Target, a Psychrobacter glutaredoxin family protein: MHNDNNIEVLRARVIAASPNLNTTENSNQWWLLGTSGCHLCDIAEQIITQFQAVQPISYQYVDIADFDETLMMEFATTIPVILTPSKRLDYPFSVMDLQQLLAHN

Starting nanobody: QVQLVESGGGLVQAGGSLRLSCAASGYTGSILIMGWYRQAPGKERELVAGILVGVGKTYYADSVKGRFTISRDNAKNTVYLQMNSLKPEDTAVYYCAALDNGYVRKLYWGQGTQVTVSS

A model of the two together, with the target as the first chain:
Amino acid sequence: MHNDNNIEVLRARVIAASPNLNTTENSNQWWLLGTSGCHLCDIAEQIITQFQAVQPISYQYVDIADFDETLMMEFATTIPVILTPSKRLDYPFSVMDLQQLLAHN
Amino acid sequence: QVQLVESGGGLVQAGGSLRLSCAASGYTGSILIMGWYRQAPGKERELVAGILVGVGKTYYADSVKGRFTISRDNAKNTVYLQMNSLKPEDTAVYYCAALDNGYVRKLYWGQGTQVTVSS
């Protein structure tokens, strides 16, 4: 109960803070939170691309620099972060972690 | 591999101004955030201001908004904190911080510089 409620609130804040975000609620539509100059975010995109070769997910890159200060600071020290409709996954993660994320979504 | 050296602290009367500097050296190419924290005696270290290095977006604690300004000289890997309208409650040790987000996420701290605001 508590973990699903927390992610729904967090996603609503991200939607409100990101005017260019596609807000279609598709369970196979993931968000990768990052920003320019984030080398770990580049690594995360490579991992997600490897995962896309075997699983039918899509993702949108969400730049936390577009957020208001309060929300940006909640992510600034943890990016890259994947948000799904029901889960949050912070780096580090592997293709196996993405398989588990999708299976438990 | 990242060293941070602060300067510019000191004693100042309430209402006055100070400018802090923090120079970063070493392997600085993957620094994502530079900023300032402060710690007053008996209190926890708290965020003051920060800058997202790539796009230059700044952010501030509510207690300093409108009085403090963070800026960065990209060519020198140096950030500044211009502190205006100083109050006795701004008295603290001010620490420069840098978040390196290359292949291992790592937060680096400077040695700290004392700011004392007298009434």
């Amino acid at each position: 109960m508590h973990n699903d409620n927390n992610i729904e609130v967090l996603r609503a804040r991200v939607i409100a803070a990101s005017p260019n975000l596609n807000t279609t609620e598709n369970s196979n539509q993931w968000w990768l939170l990052g920003t320019s100059g984030c080398h770990l975010c580049d690594i995360a995109e490579q991992i997600i691309t490897q995962f896309q070769a075997v699983q039918p997910i899509s993702y949108q890159y969400v730049d936390i620099a577009d957020f208001d200060e309060t929300l940006m600071m909640e992510f600034a020290t943890t990016i890259p972060v994947i948000l799904t409709p029901s889960k949050r996954l912070d780096y580090p993660f592997s293709v196996m972690d993405l398989q588990q994320l999708l299976a438990h979504n | 591999q990242v060293q941070l050296v602060e300067s510019g602290g000191g004693l100042v009367q309430a209402g006055g101004s100070l400018r802090l500097s923090c120079a970063a050296s070493g392997y600085t190419g993957s620094i994502l955030i530079m900023g300032w924290y402060r710690q007053a005696p008996g209190k926890e270290r708290e965020l003051v201001a920060g800058i997202l290095v790539g796009v230059g977006k700044t952010y501030y604690a509510d207690s300093v908004k409108g009085r403090f300004t963070i800026s960065r000289d990209n060519a020198k890997n140096t950030v500044y904190l211009q502190m205006n309208s100083l109050k006795p409650e701004d008295t603290a040790v001010y620490y420069c911080a840098a978040l390196d987000n290359g292949y291992v996420r790592k937060l680096y701290w400077g040695q700290g510089t004392q700011v004392t605001v007298s009434s």

The site combined the target's T35–L40 segment, a mostly helical stretch from I64 to A76, and the T77–I79 loop. It offered hydrophobic side chains, accessible backbone and the acidic E69. The nanobody began with CDR1 near the target's C38 and A76, CDR2 over M72, and CDR3 along L40 and T77–I79. Residues are numbered sequentially along each chain, not by an antibody scheme. All structures and binding effects here were computed, and none was measured.

## Round 1

L52W and Y103F: predicted binding deteriorated versus the starting design. In CDR2, L52 had rested on the target's M72, while CDR3's Y103 only grazed target L40 and I43. The variant could not be placed reliably. Tryptophan may have been too bulky beside the methionine, but the paired swaps left the cause uncertain.

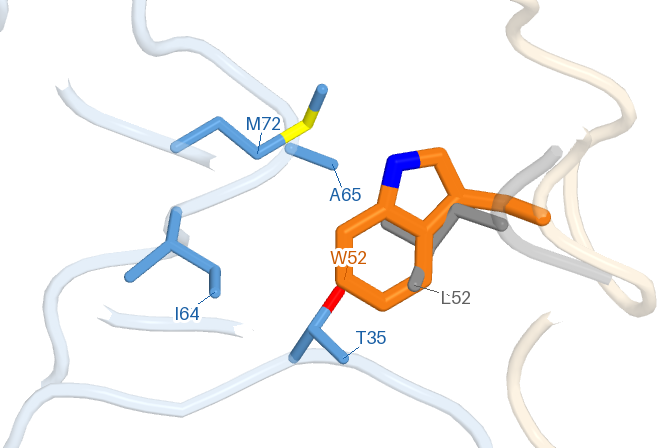
L52W near target T35, I64, A65 and M72, with the old side chain gray, the new one orange and target residues blue. In every panel, a dashed line is a polar contact in that particular model; the text goes by what most predictions agree on, which may be fewer bonds.

## Round 2

The predicted effect of K57Y and N101L on binding was strongly negative. K57 in CDR2 had hydrogen-bonded to the target backbone at A65 and F67, and N101 in CDR3 to the backbone at L40 and I79. No dependable pose emerged. Losing a flexible cation and a polar amide probably left backbone groups without suitable partners.

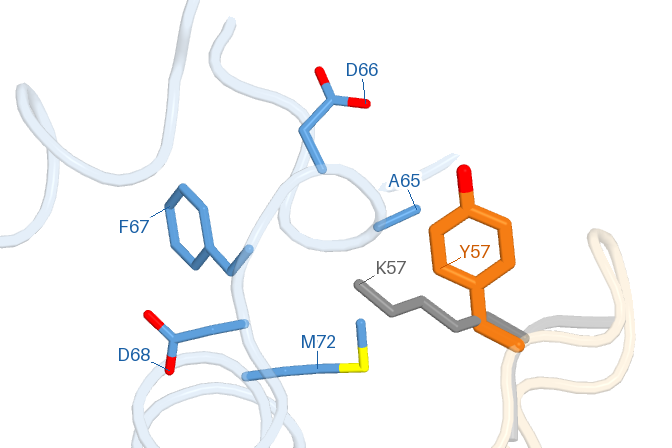
K57Y beside target A65, D66, F67, D68 and M72.

## Round 3

Predicted binding strength for the K57R and Y103H variant seemed higher than for the running best. R57 kept the bonds to the target's A65 and F67 backbone and the contact with M72, though it no longer packed against A65. H103 stayed peripheral, brushing target H39 and L40. Arginine's broad hydrogen-bond donor group may suit that backbone better, but the contacts did not show which swap helped. Both were carried forward.

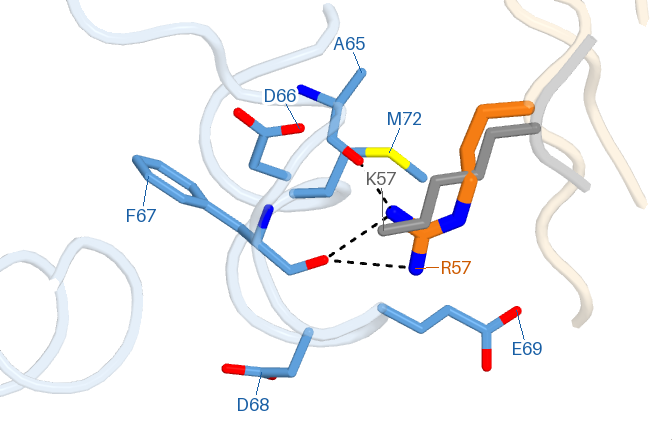
K57R beside target A65 through E69 and M72.

## Round 4

L32G and N101T: modelled binding deteriorated sharply versus the running best. L32 in CDR1 had lain against the target's C38 and I79, a nonpolar patch that glycine has no side chain to cover. Threonine is polar but lacks the reach of the N101 amide. Either loss could explain why the complex had no convincing model.

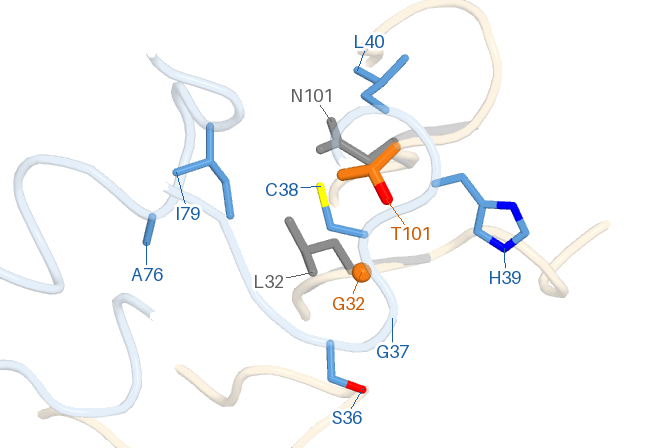
N101T and L32G near target S36 through L40, A76 and I79.

## Round 5

The computed effect of L32N and G102K on binding was strongly negative. Asparagine replaced the leucine facing target C38 and I79 with a polar group. Lysine added length and charge in CDR3, where G102 had skimmed target H39, L40 and I43. The pose was again uncertain, consistent with position 32 needing a hydrophobic side chain, although lysine may have contributed.

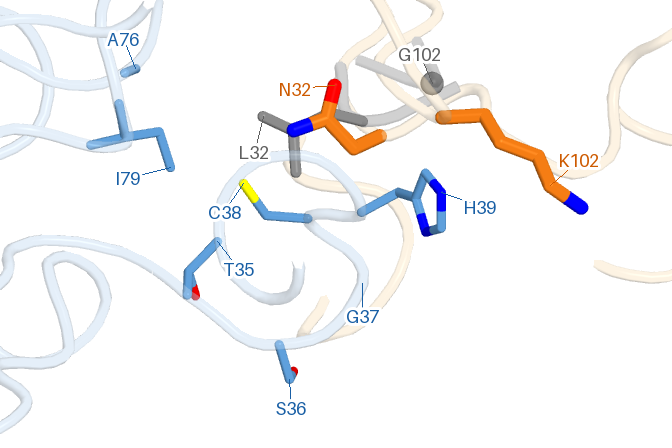
L32N and G102K, overlaid on the earlier design's pose, near target T35 through H39, A76 and I79.

## Round 6

Predicted binding strength for the G54A and T58S variant seemed higher than for the running best. Both swaps were in CDR2. G54 had scarcely reached the target's S36, and alanine's methyl group now packed against it. S58, like the threonine, stayed at the fringe of target E69 and M72, while the neighboring Y59 gained contact with target A76. A closer fit of the loop was a plausible explanation, and both swaps were kept.

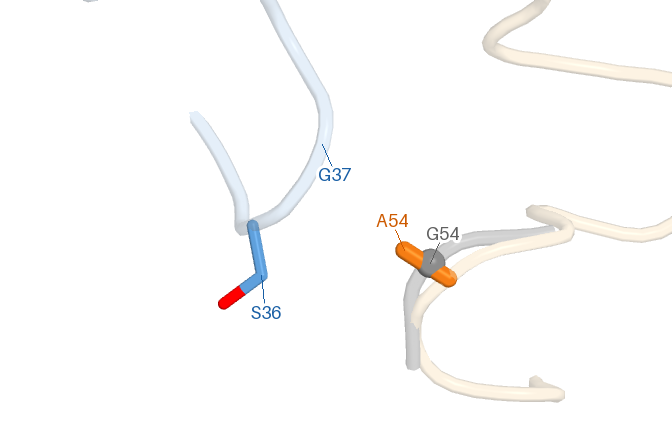
G54A next to target S36 and G37.

## Round 7

L99R and G102P: predicted binding fell far below the running best. In CDR3, R99 retained leucine's contact with target T77 and added backbone bonds at A76 and I79, while P102 remained marginal. Some packing appeared elsewhere, but the nanobody's S30, L32 and Y59 lost contact with target H39, I79 and M72, respectively. Burying a charge or stiffening the loop may have cost more than the new hydrogen bonds returned.

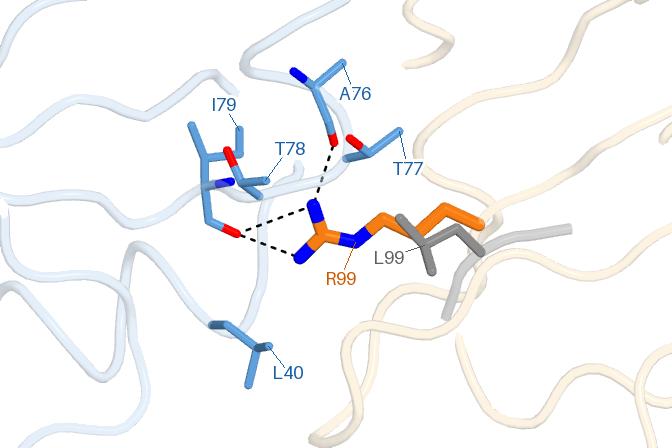
L99R near target L40 and A76 through I79.

## Round 8

The predicted effect of G29S and R57W on binding was strongly negative. G29 in CDR1 had been at the very edge of target H39, whereas R57 had bonded to the target's A65 and F67 backbone. The variant had no trustworthy pose. Together with round 2, this suggested that a large aromatic ring was a poor substitute at position 57, though neither round tested it alone.

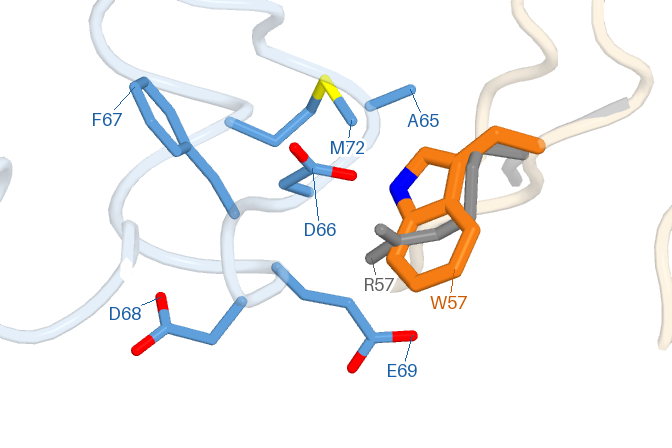
R57W beside target A65 through E69 and M72.

## Round 9

Computed binding strength for the L52I and R105L variant seemed far lower than for the running best. R105 in CDR3 had packed on target T78 and bonded to the backbone of T77, T78, I79 and Y91. Leucine's side chain cannot make such bonds, and isoleucine changed the shape facing target M72. Without a reliable pose, the lost polar group was only the likelier cause.

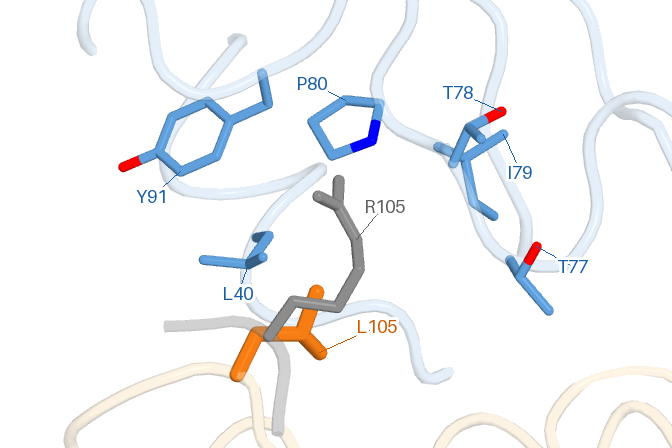
R105L, overlaid on the earlier design's pose, near target L40, T77 through P80 and Y91.

## Round 10

I33V and R105H: predicted binding improved over the running best. In CDR1, the smaller V33 still touched target A76 but no longer T77. H105 kept only I79 among arginine's backbone partners and packed on both L40 and T78 of the target. Framework residue L47 reached target M73, and N101 exchanged its bond to the target's I79 backbone for one at H39. A compact ring that both packs and donates a hydrogen bond may suit this spot, although valine's share was unknown. Both swaps were carried forward.

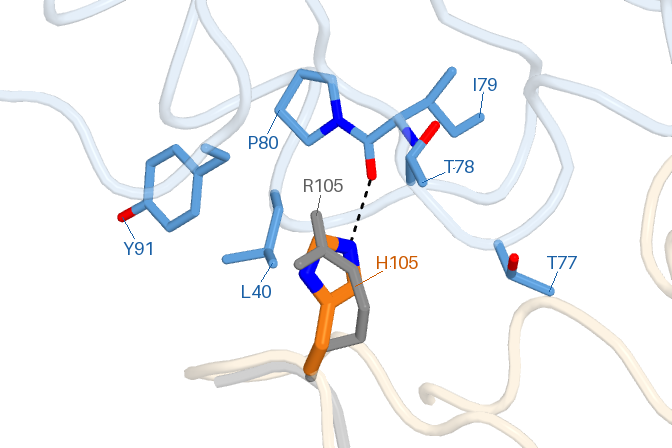
R105H near target L40, T77 through P80 and Y91.

## Round 11

The modelled effect of Y59F and N101I on binding was strongly negative. I101 still packed on target C38 and L40 but lost the backbone bonds to H39 and L40. F59 stayed on target E69, M72 and M73 but left A76, and the nanobody's V33 and V55 also lost packing. Every round that replaced N101 had now fared badly, suggesting that nonpolar contact could not stand in for its hydrogen bonding.

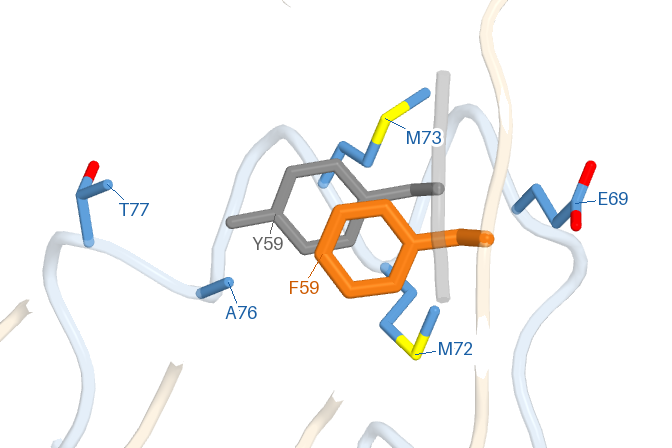
Y59F against target E69, M72, M73, A76 and T77.

## Round 12

Predicted binding strength for the G102Y and H103R variant seemed level with the running best. Y102 preserved glycine's backbone bond to target H39 and added packing there, while R103 stayed on the outskirts of target L40 and Y91. V33 lost its contact with target A76. This edge of CDR3 apparently had room for larger side chains without a net benefit, and neither swap was kept.

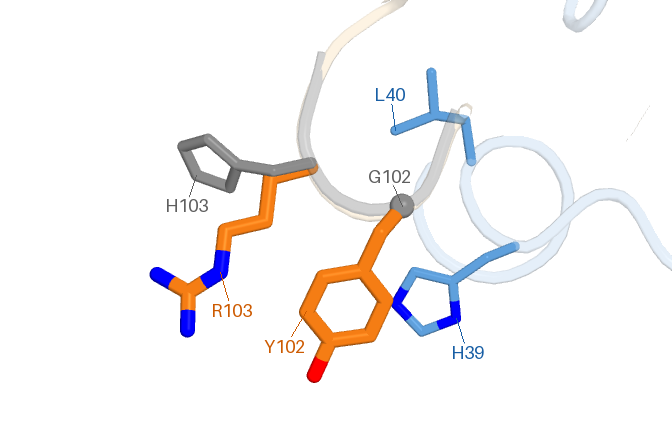
G102Y and H103R near target H39 and L40.

## Round 13

R57H and Y59F: predicted binding deteriorated versus the running best. The shorter H57 bonded to the target backbone at A65 but not F67, and packed on A65 and M72. F59 kept all of tyrosine's packing partners. N101 gained backbone bonds, but V55 came away from target S36 and A65. Reduced reach at 57 or the missing hydroxyl at 59 could have been responsible.

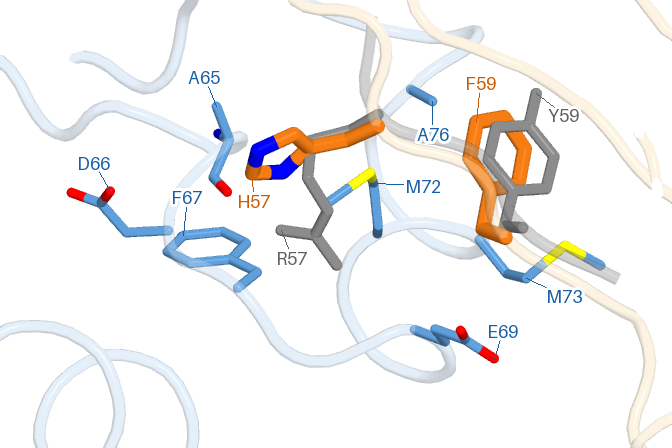
Y59F and R57H near target A65, D66, F67, E69, M72, M73 and A76.

## Round 14

The computed effect of R57K and Y59F on binding was negative. Lysine kept the charge and the contact with target M72, yet here it too bonded to A65 without F67. F59 packed as tyrosine had, but framework residue Y60 lost its backbone bond to target E69. The result fitted a preference for arginine, although Y59F, shared with round 13, could have explained both declines.

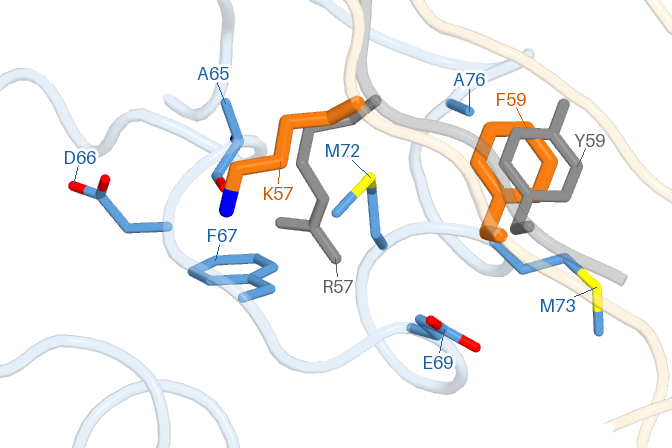
Y59F and R57K near target A65, D66, F67, E69, M72, M73 and A76.

## Round 15

Predicted binding strength for the L52F and H103Y variant seemed lower than for the running best. F52 added target T35 to leucine's contacts with I64, M72 and A76, while Y103 hardly met the target. Meanwhile, V33 lost target A76 and L47 lost target M73. The ring may have displaced neighboring packing, though reversing the round 3 swap at 103 may also have mattered.

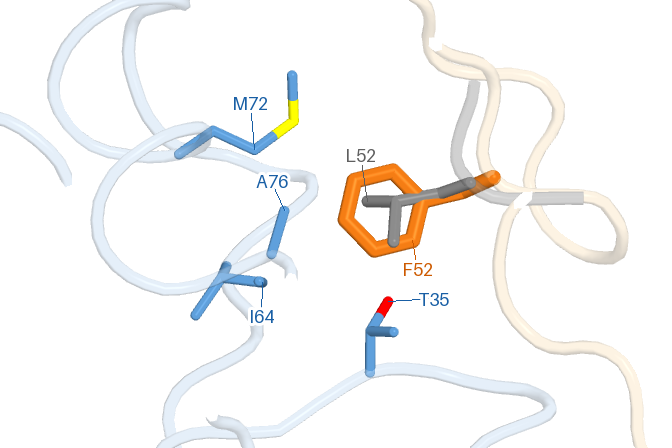
L52F among target T35, I64, M72 and A76.

## Round 16

L32M and Y59V: predicted binding deteriorated sharply versus the running best. M32 kept target C38 and I79 and extended to T35 and A76. The much smaller V59 lost target A76, and the nanobody's V33, V55 and Y60 each lost a contact. Removing the ring probably weakened support along the target's helix, but methionine could not be cleared of blame.

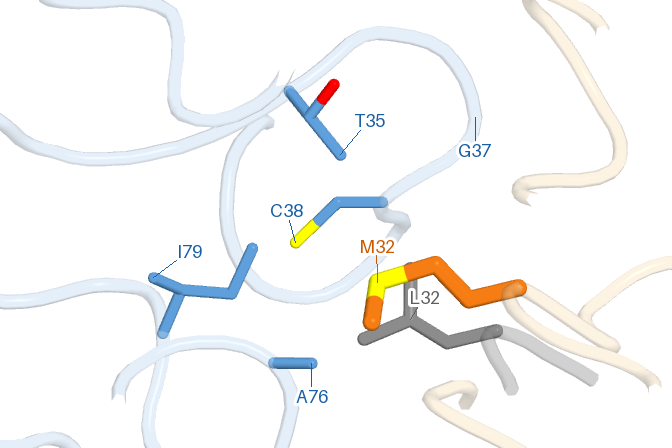
L32M among target T35, G37, C38, A76 and I79.

## The resulting design

The best design overall came from round 10 and carried I33V, G54A, K57R, T58S, Y103H and R105H. Its interface was modelled with confidence, and its predicted binding was far better than the start's.

Its sequence: QVQLVESGGGLVQAGGSLRLSCAASGYTGSILVMGWYRQAPGKERELVAGILVAVGRSYYADSVKGRFTISRDNAKNTVYLQMNSLKPEDTAVYYCAALDNGHVHKLYWGQGTQVTVSS

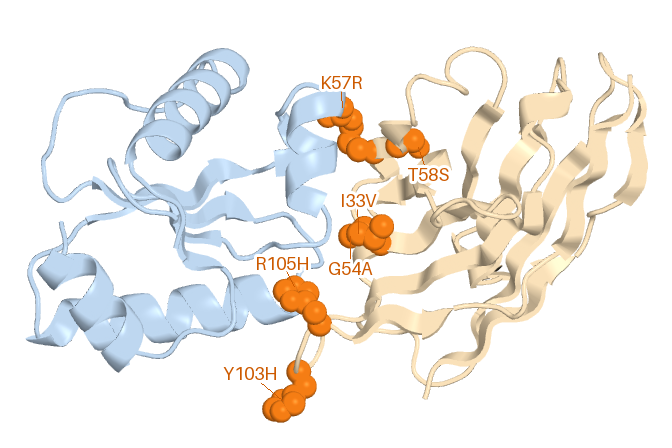
The whole final complex, with the target pale blue, the nanobody pale orange and side chains that differ from the start as orange spheres.

## What the target wanted

The predictions favored moderate-sized hydrophobic side chains on the nonpolar patches: nanobody L32 on target C38 and I79, V33 on A76, L52 on I64, M72 and A76, and L99 on T77. Tyrosine was preferred at nanobody position 59, along the target's E69–A76 helix. Framework L47 met target M73, while framework Y60 and K65 engaged target E69 through a backbone bond and a salt bridge.

They also favored polar partners for the target's backbone: nanobody R57 at A65 and F67, N101 at H39 and L40, and H105 at I79. Positions 102 and 103 appeared more tolerant, though variants with lysine or proline at 102 fared badly.

Because swaps always came in pairs, each preference remained an inference. The predictions argued against large aromatics at 52 or 57, replacing the leucines at 32, 52 or 99, altering Y59, and putting aliphatic side chains at 101 or 105. Extra contacts at one position were repeatedly no help when established contacts were lost elsewhere.